Researcher: The target is an AraC family transcriptional regulator from Enterobacterales.

Target sequence: MNTSASLVPGVFHFLQHGNVTSQDWQALCQAITTASLKLHWQPDTLGLTTAPVICEHTGNRLYQFDNTLMGLGMLGFNGERITHQAGDPFILYQRQTPYALIRCDTRGYPYHWLVMVVLLLANTQCPTTWTIESDIPVKQWRKVAHWLTHHCQLPVSPLC

Starting binder: MDIERLSVEIVALDPDVKQAQVVMRHEGKIWTYFYSYLADDPEALTIPETIKDSLDLHERQLAR

Predicted complex (target, then binder):
């Protein structure tokens, strides 16, 4: 059986240093919803031919651009299982033990674009909470950061 | 790389998703590794391989 886990960029690591306040968590989730809508309806502004299909963390149900990805201090999503576009669930926690190292291998599937969006917003709005690393080229991170700033009106700090 | 694995627990977050929770000591600190994966994913890496991959990347980040 072929494995694709190490052949395409799309592995994310993030170290969580602490908790996010309820106010900051709510603002972050609202920003993610805004960016998700832009990505869905206008993917060409990020240079994508087709909008990534986003599902809740199990990959079984389509994201409805509501609060269903977010509940009980957890934000979670994936790609679509039935079309073989689901990798590891991406899960972000409001509250976490210090020195929590979290790994998400998207296998380079289209939902990795939303992972990049979320991590850029999280880094900007919660600047001391996460340390983020990935095998994604810096150029791609800069492209998403530019898109968030100029097309979504969600200014972000670059990761590098 | 002096990593001491202190505990490993695999929990079901729901029927379709599992999460490995691994507590480790590395360079005098206690780290908790979280790896979520689809329960039926035939391409999921084993826990030792995913831990090693994550610690190699983490070490490169911290060494800067």
């Amino acid at each position: 059986m072929n494995t694709s886990a190490s052949l395409v960029p799309g592995v994310f690591h993030f170290l969580q240093h602490g908790n996010v306040t309820s106010q900051d968590w709510q603002a972050l989730c609202q920003a993610i919803t805004t960016a998700s809508l832009k990505l869905h309806w206008q993917p060409d502004t990020l240079g994508l031919t087709t909008a990534p299909v986003i599902c809740e963390h199990t990959g079984n149900r389509l994201y409805q651009f509501d609060n269903t990805l977010m509940g009980l201090g957890m934000l979670g999503f994936n790609g679509e299982r039935i079309t073989h576009q689901a990798g590891d669930p991406f899960i972000l926690y409001q509250r976490q033990t210090p020195y929590a190292l979290i790994r998400c291998d998207t296998r380079g599937y289209p939902y990795h674009w939303l992972v990049m969006v979320v991590l850029l917003l999280a880094n900007t709005q919660c600047p001391t909470t996460w340390t983020i690393e990935s095998d994604i080229p810096v150029k791609q991170w800069r492209k998403v950061a530019h898109w968030l700033t100029h097309h979504c009106q969600l200014p972000v700090s670059p990761l590098c | 790389m002096d990593i001491e694995r202190l505990s490993v627990e695999i929990v079901a977050l729901d029927p379709d998703v599992k999460q490995a929770q691994v507590v480790m000591r590395h360079e005098g600190k206690i780290w908790t590794y979280f790896y979520s994966y689809l329960a039926d994913d035939p391409e999921a890496l084993t826990i030792p391989e995913t831990i090693k991959d994550s610690l190699d990347l983490h070490e490169r980040q911290l060494a800067r």

Modeller: All structures and outcomes here are computed predictions, with no experimental check.

Researcher: What does D16Q, in a binder loop, do?

Modeller: It is predicted to impair binding severely. Asp16 hydrogen-bonds to the target's Asn60 and forms a salt bridge with its Arg81. With glutamine, the binder cannot be placed reliably. The longer, neutral side chain probably suits this polar site less well.

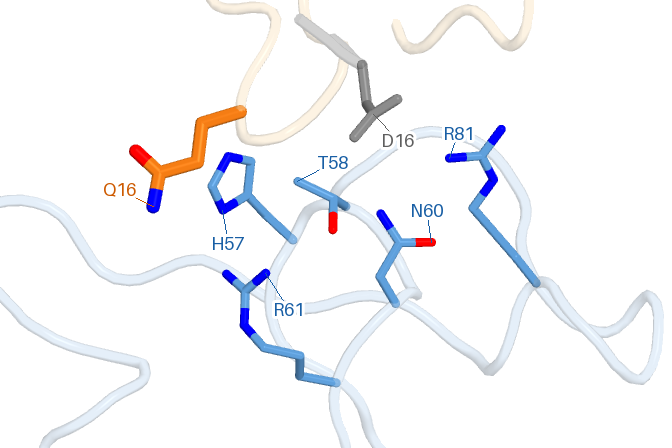
D16Q overlaid on the earlier pose, with the old side chain gray, the new one orange, and target residues including Asn60 and Arg81 blue. Each close-up shows one of several predicted models, with close polar atoms joined by dashes; the text counts only contacts that most of the models share.

Researcher: And L13V, on the binder's first strand?

Modeller: This variant is expected to be a much weaker binder. Leu13 only grazes the target's Ile91, yet valine leaves the docking uncertain. So small a contact does not explain the loss.

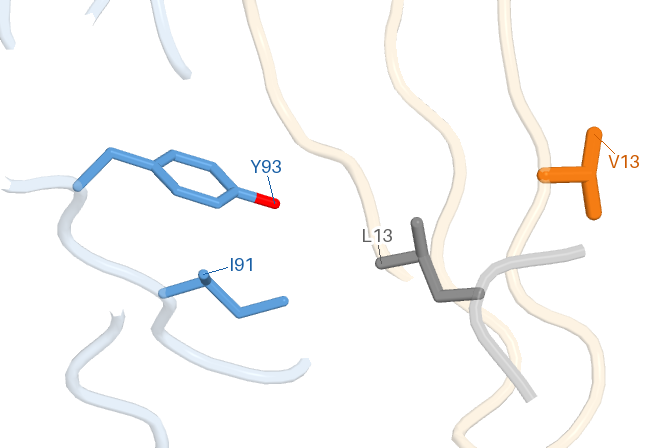
L13V overlaid on the earlier pose, near target Ile91 and Tyr93.

Researcher: What about W31K, on the third strand?

Modeller: The edit is predicted to impair binding greatly. Trp31 rests against the target's Leu15 and Tyr99, and no dependable binding arrangement emerges with lysine. A slim, charged chain presumably cannot cover that hydrophobic patch as the broad ring does.

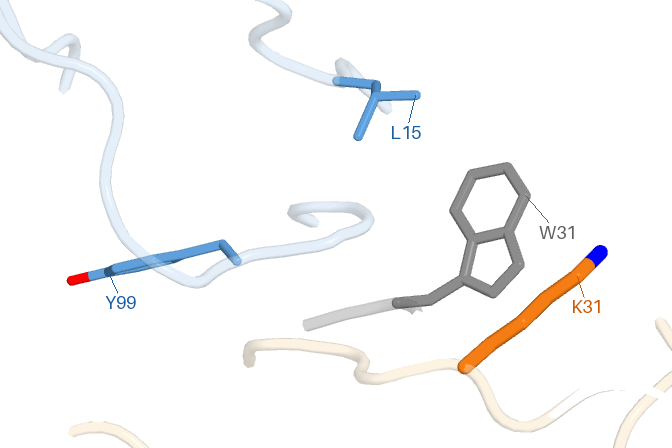
W31K beside target Leu15 and Tyr99.

Researcher: How does S36D, further along that strand, fare?

Modeller: A far weaker binder is expected. Ser36 sits against the target's Pro89, whereas the aspartate variant has no convincing placement. Burying a charge there, near the target's acidic Asp88, may be costly.

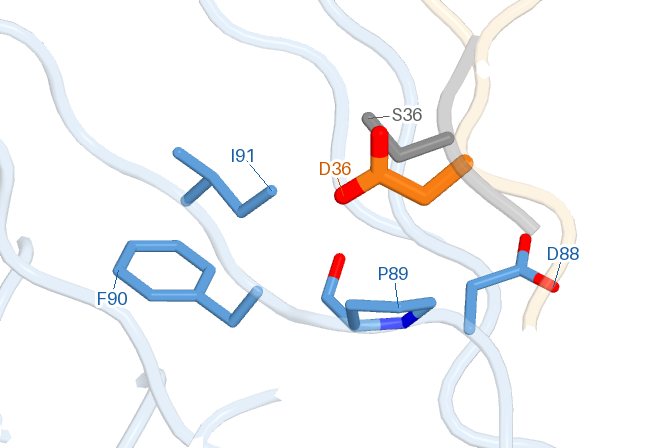
S36D overlaid on the earlier pose, near target Asp88, Pro89 and Ile91.

Researcher: And L38V, on the same strand?

Modeller: It is predicted to impair binding sharply. Leu38 touches both Thr58 and Arg81 of the target, while valine keeps only Arg81. The shorter reach seems to matter, even though the binder's Asp41 no longer lies close to the like-charged target Asp88.

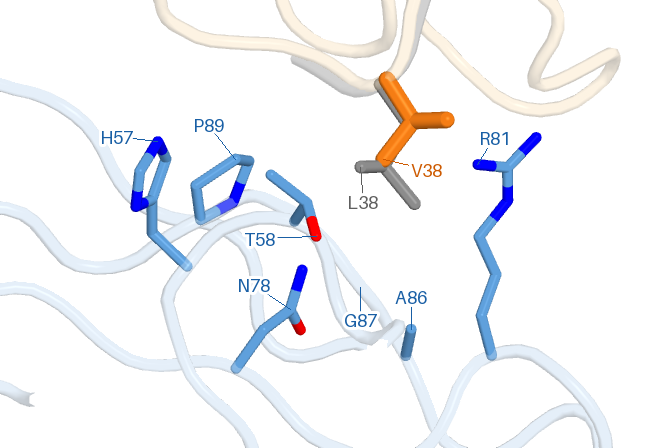
L38V among target residues including Thr58, Arg81 and Pro89.

Researcher: What happens with S54Y, in the binder's helix?

Modeller: That is expected to be a much weaker binder. Ser54 nestles against the target's His13 and hydrogen-bonds to it. With tyrosine the complex is poorly defined, perhaps because the ring is too large for the space.

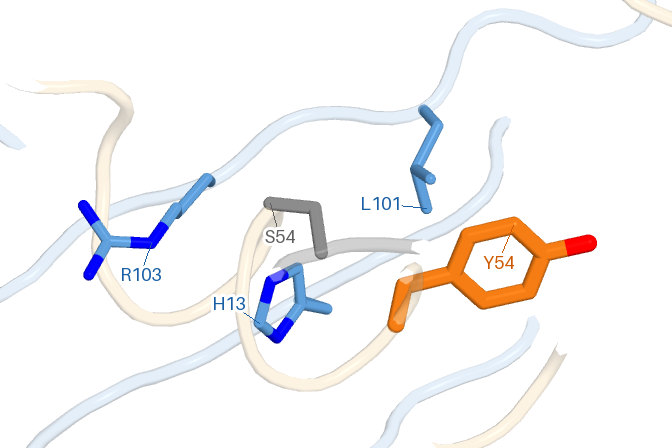
S54Y overlaid on the earlier pose, near target His13, Leu101 and Arg103.

Researcher: What about Y35R, back on the third strand?

Modeller: It is predicted to impair binding heavily. Tyr35 makes only faint contact with the target's Asp88 and Arg103, and arginine leaves the binder's position unresolved. Repulsion from Arg103 is possible, but these light contacts do not settle the cause.

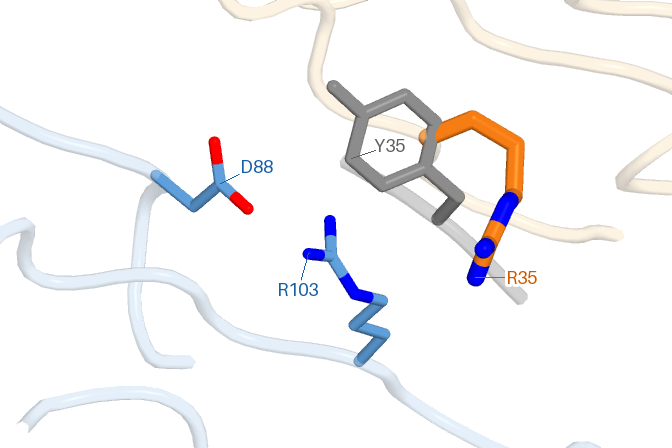
Y35R beside target Asp88 and Arg103.

Researcher: And Q61D, toward the end of the helix?

Modeller: Predicted binding is about the same. Gln61 lies against the target's Glu133, and aspartate puts a like charge beside it. The binder's Tyr35 replaces its Tyr33 against target Arg103, its Gln19 loses a hydrogen bond to target Tyr93, and its Trp31 leaves target Leu15. The starting sequence remains the best design so far.

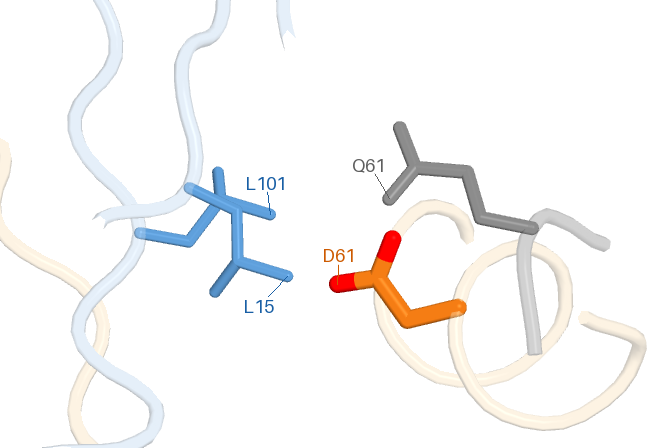
Q61D near target Leu15 and Leu101, with the old binder overlaid on the new pose.

Researcher: What does L45D, in the loop before the helix, do?

Modeller: Binding is expected to stay essentially unchanged. Leu45 brushes the target's Arg103, while aspartate finds no lasting partner. The binder's Tyr35 gains packing and a hydrogen bond with target Asp88. That may offset the lost links from binder Gln19, Ser36 and Asp53 to target Tyr93, Pro89 and Arg103, respectively. The edit is not kept.

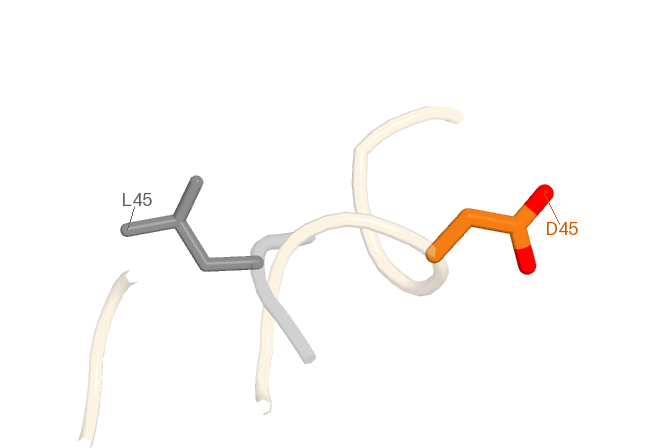
L45D with the old binder overlaid on the new pose and no target residue near enough to draw.

Researcher: How about S54Q, in the helix?

Modeller: This edit is predicted to impair binding severely. Serine's close contact with the target's His13 gives way to an uncertain docking. Glutamine can also hydrogen-bond, so this result and the tyrosine one together suggest that the position needs a small side chain.

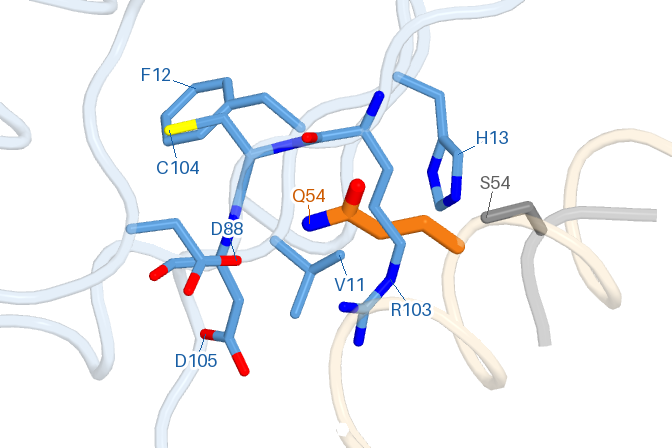
S54Q overlaid on the earlier pose, near target residues including His13 and Arg103.

Researcher: And D16F, in the loop after the first strand?

Modeller: The variant is expected to be a far weaker binder. Phenylalanine cannot reproduce aspartate's polar bonds to the target's Asn60 and Arg81, and no trustworthy complex emerges. Both replacements here add bulk and remove charge, so either could be responsible.

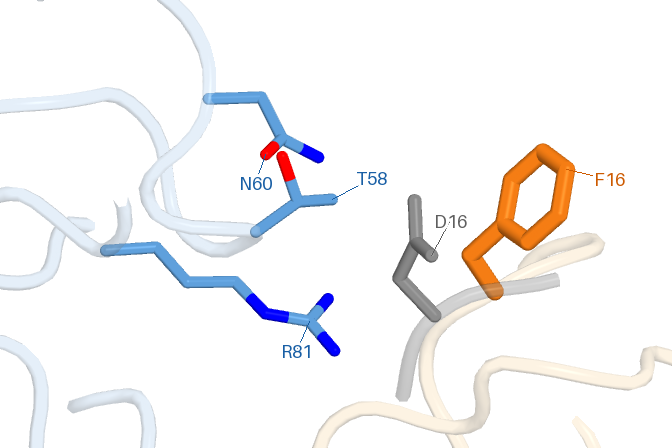
D16F beside target Thr58, Asn60 and Arg81.

Researcher: What does D53N, in the helix, do?

Modeller: It is predicted to improve binding. Asp53 forms a salt bridge with the target's Arg103, whereas the similarly sized, neutral asparagine only skims that residue and target His13. The binder's Tyr35 takes over from its Tyr33 against Arg103, and its Gln61 meets target Leu101. Binder Gln19 loses its bond to target Tyr93, and binder Ser36 loosens from target Pro89. The repacking may help, though the contacts give no clear reason. This becomes the best design so far.

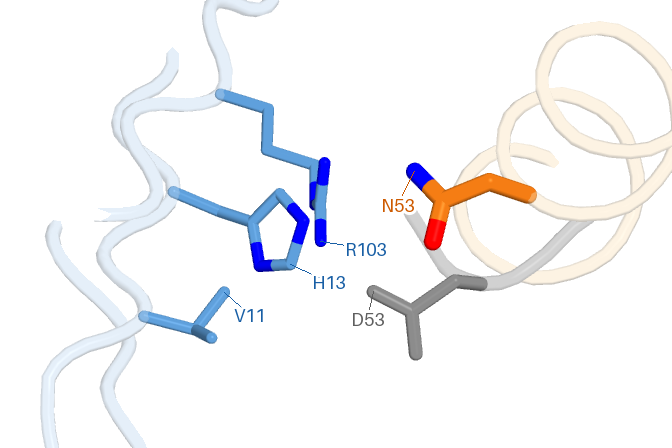
D53N beside target Val11, His13 and Arg103.

Researcher: With D53N carried forward, what about L57K, a helical turn along?

Modeller: A weaker binder is expected. Leu57 lies against the target's His13 and Leu101, while lysine turns to its Glu133 and forms a salt bridge. The binder's Arg60 loses its own bridge to Glu133 and its Gln61 leaves Leu101, although its Tyr33 regains target Arg103. Lysine apparently just displaces an existing charge pair while giving up nonpolar contact.

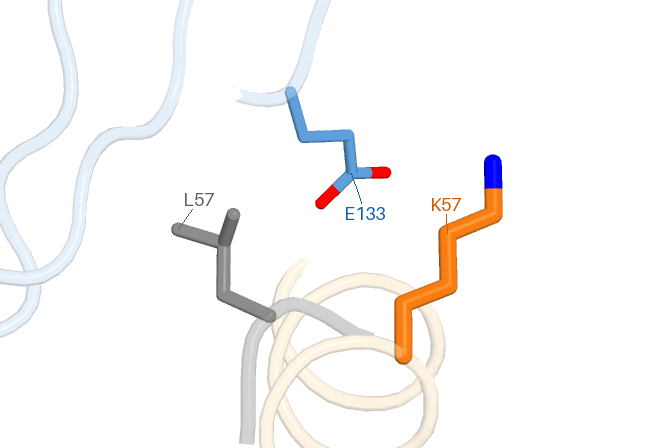
L57K beside target Glu133, with the old binder overlaid on the new pose.

Researcher: And T32F, on the third strand?

Modeller: That is predicted to impair binding. Thr32 makes backbone hydrogen bonds with the target's Tyr99 and Leu101. Phenylalanine touches target Ala100 but keeps only the Leu101 bond. The binder's Lys29 and Trp31 also leave Tyr99, and its Phe34 leaves target Gln96, while its Tyr37 gains target Asp88. The ring may pry apart one end of the strand pairing.

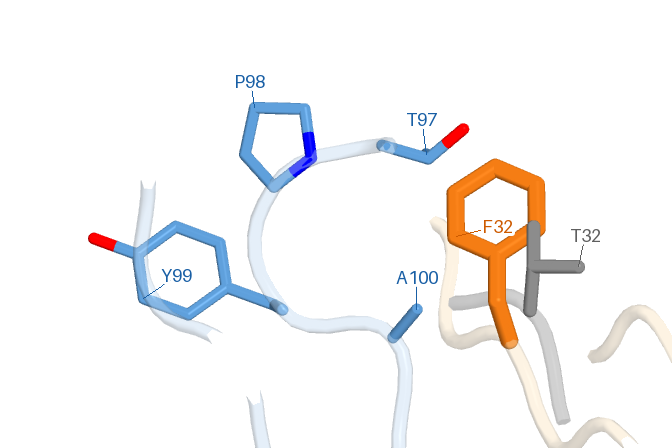
T32F beside target Thr97, Pro98, Tyr99 and Ala100.

Researcher: How does S36T, on that strand, compare?

Modeller: No real change in binding is predicted. In the best design so far, Ser36 lightly touches the target's Asp88, Pro89, Ile91 and Arg103. Threonine settles against Pro89, as does the binder's Leu38. A small neutral residue seems tolerated where aspartate is not, but serine stays.

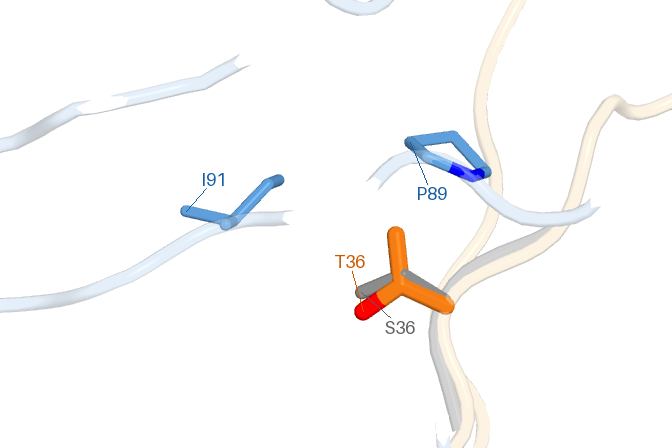
S36T beside target Pro89 and Ile91.

Researcher: What about Q61I, in the helix?

Modeller: This variant is expected to be a much stronger binder. Gln61 rests on the target's Leu101, while isoleucine only grazes that residue and target Leu15. The binder's Tyr33 also regains target Arg103. A nonpolar side chain plausibly suits the two leucines, though such slight contacts do not explain the size of the gain. Q61I joins D53N in the best design so far.

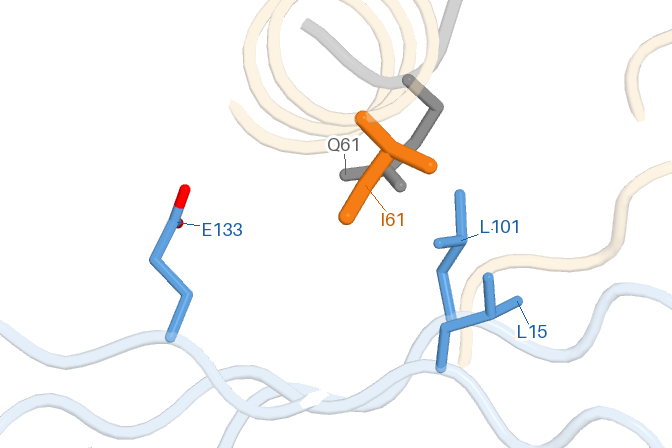
Q61I beside target Leu15, Leu101 and Glu133.

Researcher: And I30K, on the third strand?

Modeller: It is predicted to impair binding greatly. Either side chain makes only marginal contact with the target's Pro98 and Tyr99, but with lysine the binder's Trp31 loses target Leu101 and its Tyr33 loses target Arg103. The effect may be indirect, since beta-branched isoleucine favors strands and could steady this one.

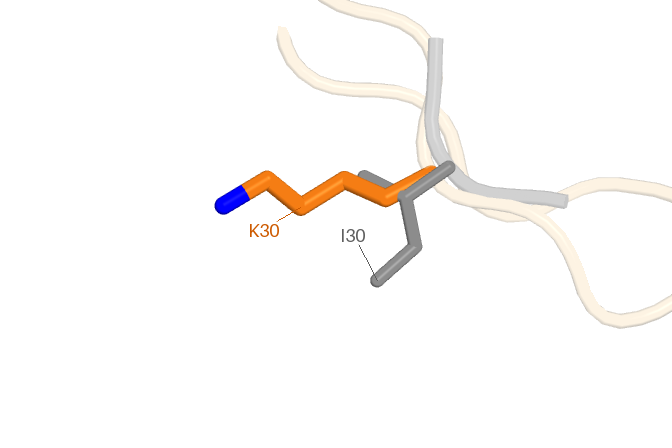
I30K, with no target residue near enough to draw.

Researcher: What does L57A, in the helix, do?

Modeller: The edit is predicted to improve binding, and it is kept. Leucine contacts the target's His13 and Leu101, and alanine retains only His13. The binder's Lys29 gains a hydrogen bond to target Tyr99, while its Asn53 and Ile61 settle against target Arg103 and Thr131, respectively. Its Trp31 leaves Leu101 and its Tyr33 leaves Arg103. A methyl group may let the helix seat more closely than leucine or lysine allows.

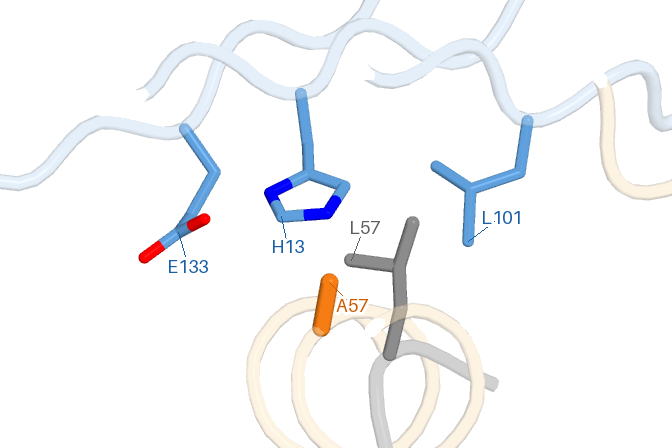
L57A beside target His13, Leu101 and Glu133.

Researcher: Which design is best overall?

Modeller: The one combining D53N, L57A and Q61I. Its interface is confidently predicted, and it is expected to be a much stronger binder than the start.

Final binder: MDIERLSVEIVALDPDVKQAQVVMRHEGKIWTYFYSYLADDPEALTIPETIKNSLDAHERILAR

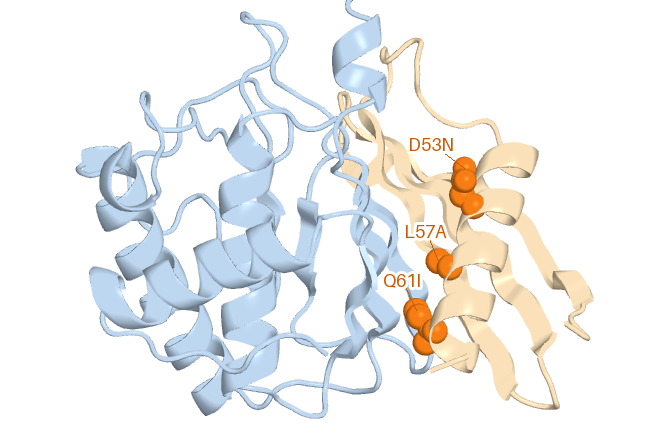
The whole final complex, with the target pale blue, the binder pale orange, and the side chains changed by D53N, L57A and Q61I as orange spheres.

Researcher: What does this target want from a binder?

Modeller: The predictions favor a strand that pairs with the target's Tyr99, Leu101 and Arg103 through the backbone of binder Thr32 and Phe34. Aromatic residues at binder positions 31, 33, 34 and 35 cover the adjoining surface, with Leu38 reaching target Thr58. Binder Leu13 and Ile30 appear worth keeping despite their sparse contacts.

Acidic binder residues supply polar links: Asp14 and Asp16 to target His57 and Asn60, Asp40 to target Arg81, and Asp41 and Glu43 to target Arg107. Of these, only Asp16 is tested by edits.

Along the binder's helix, the predictions favor neutral Asn53, small Ser54 and Ala57 near target His13, and nonpolar Ile61 against target Leu15 and Thr131. They disfavor bulkier residues at binder positions 16, 32 and 54, valine at 13 or 38, aspartate at 36, and positive charges at 30, 31, 35 or 57.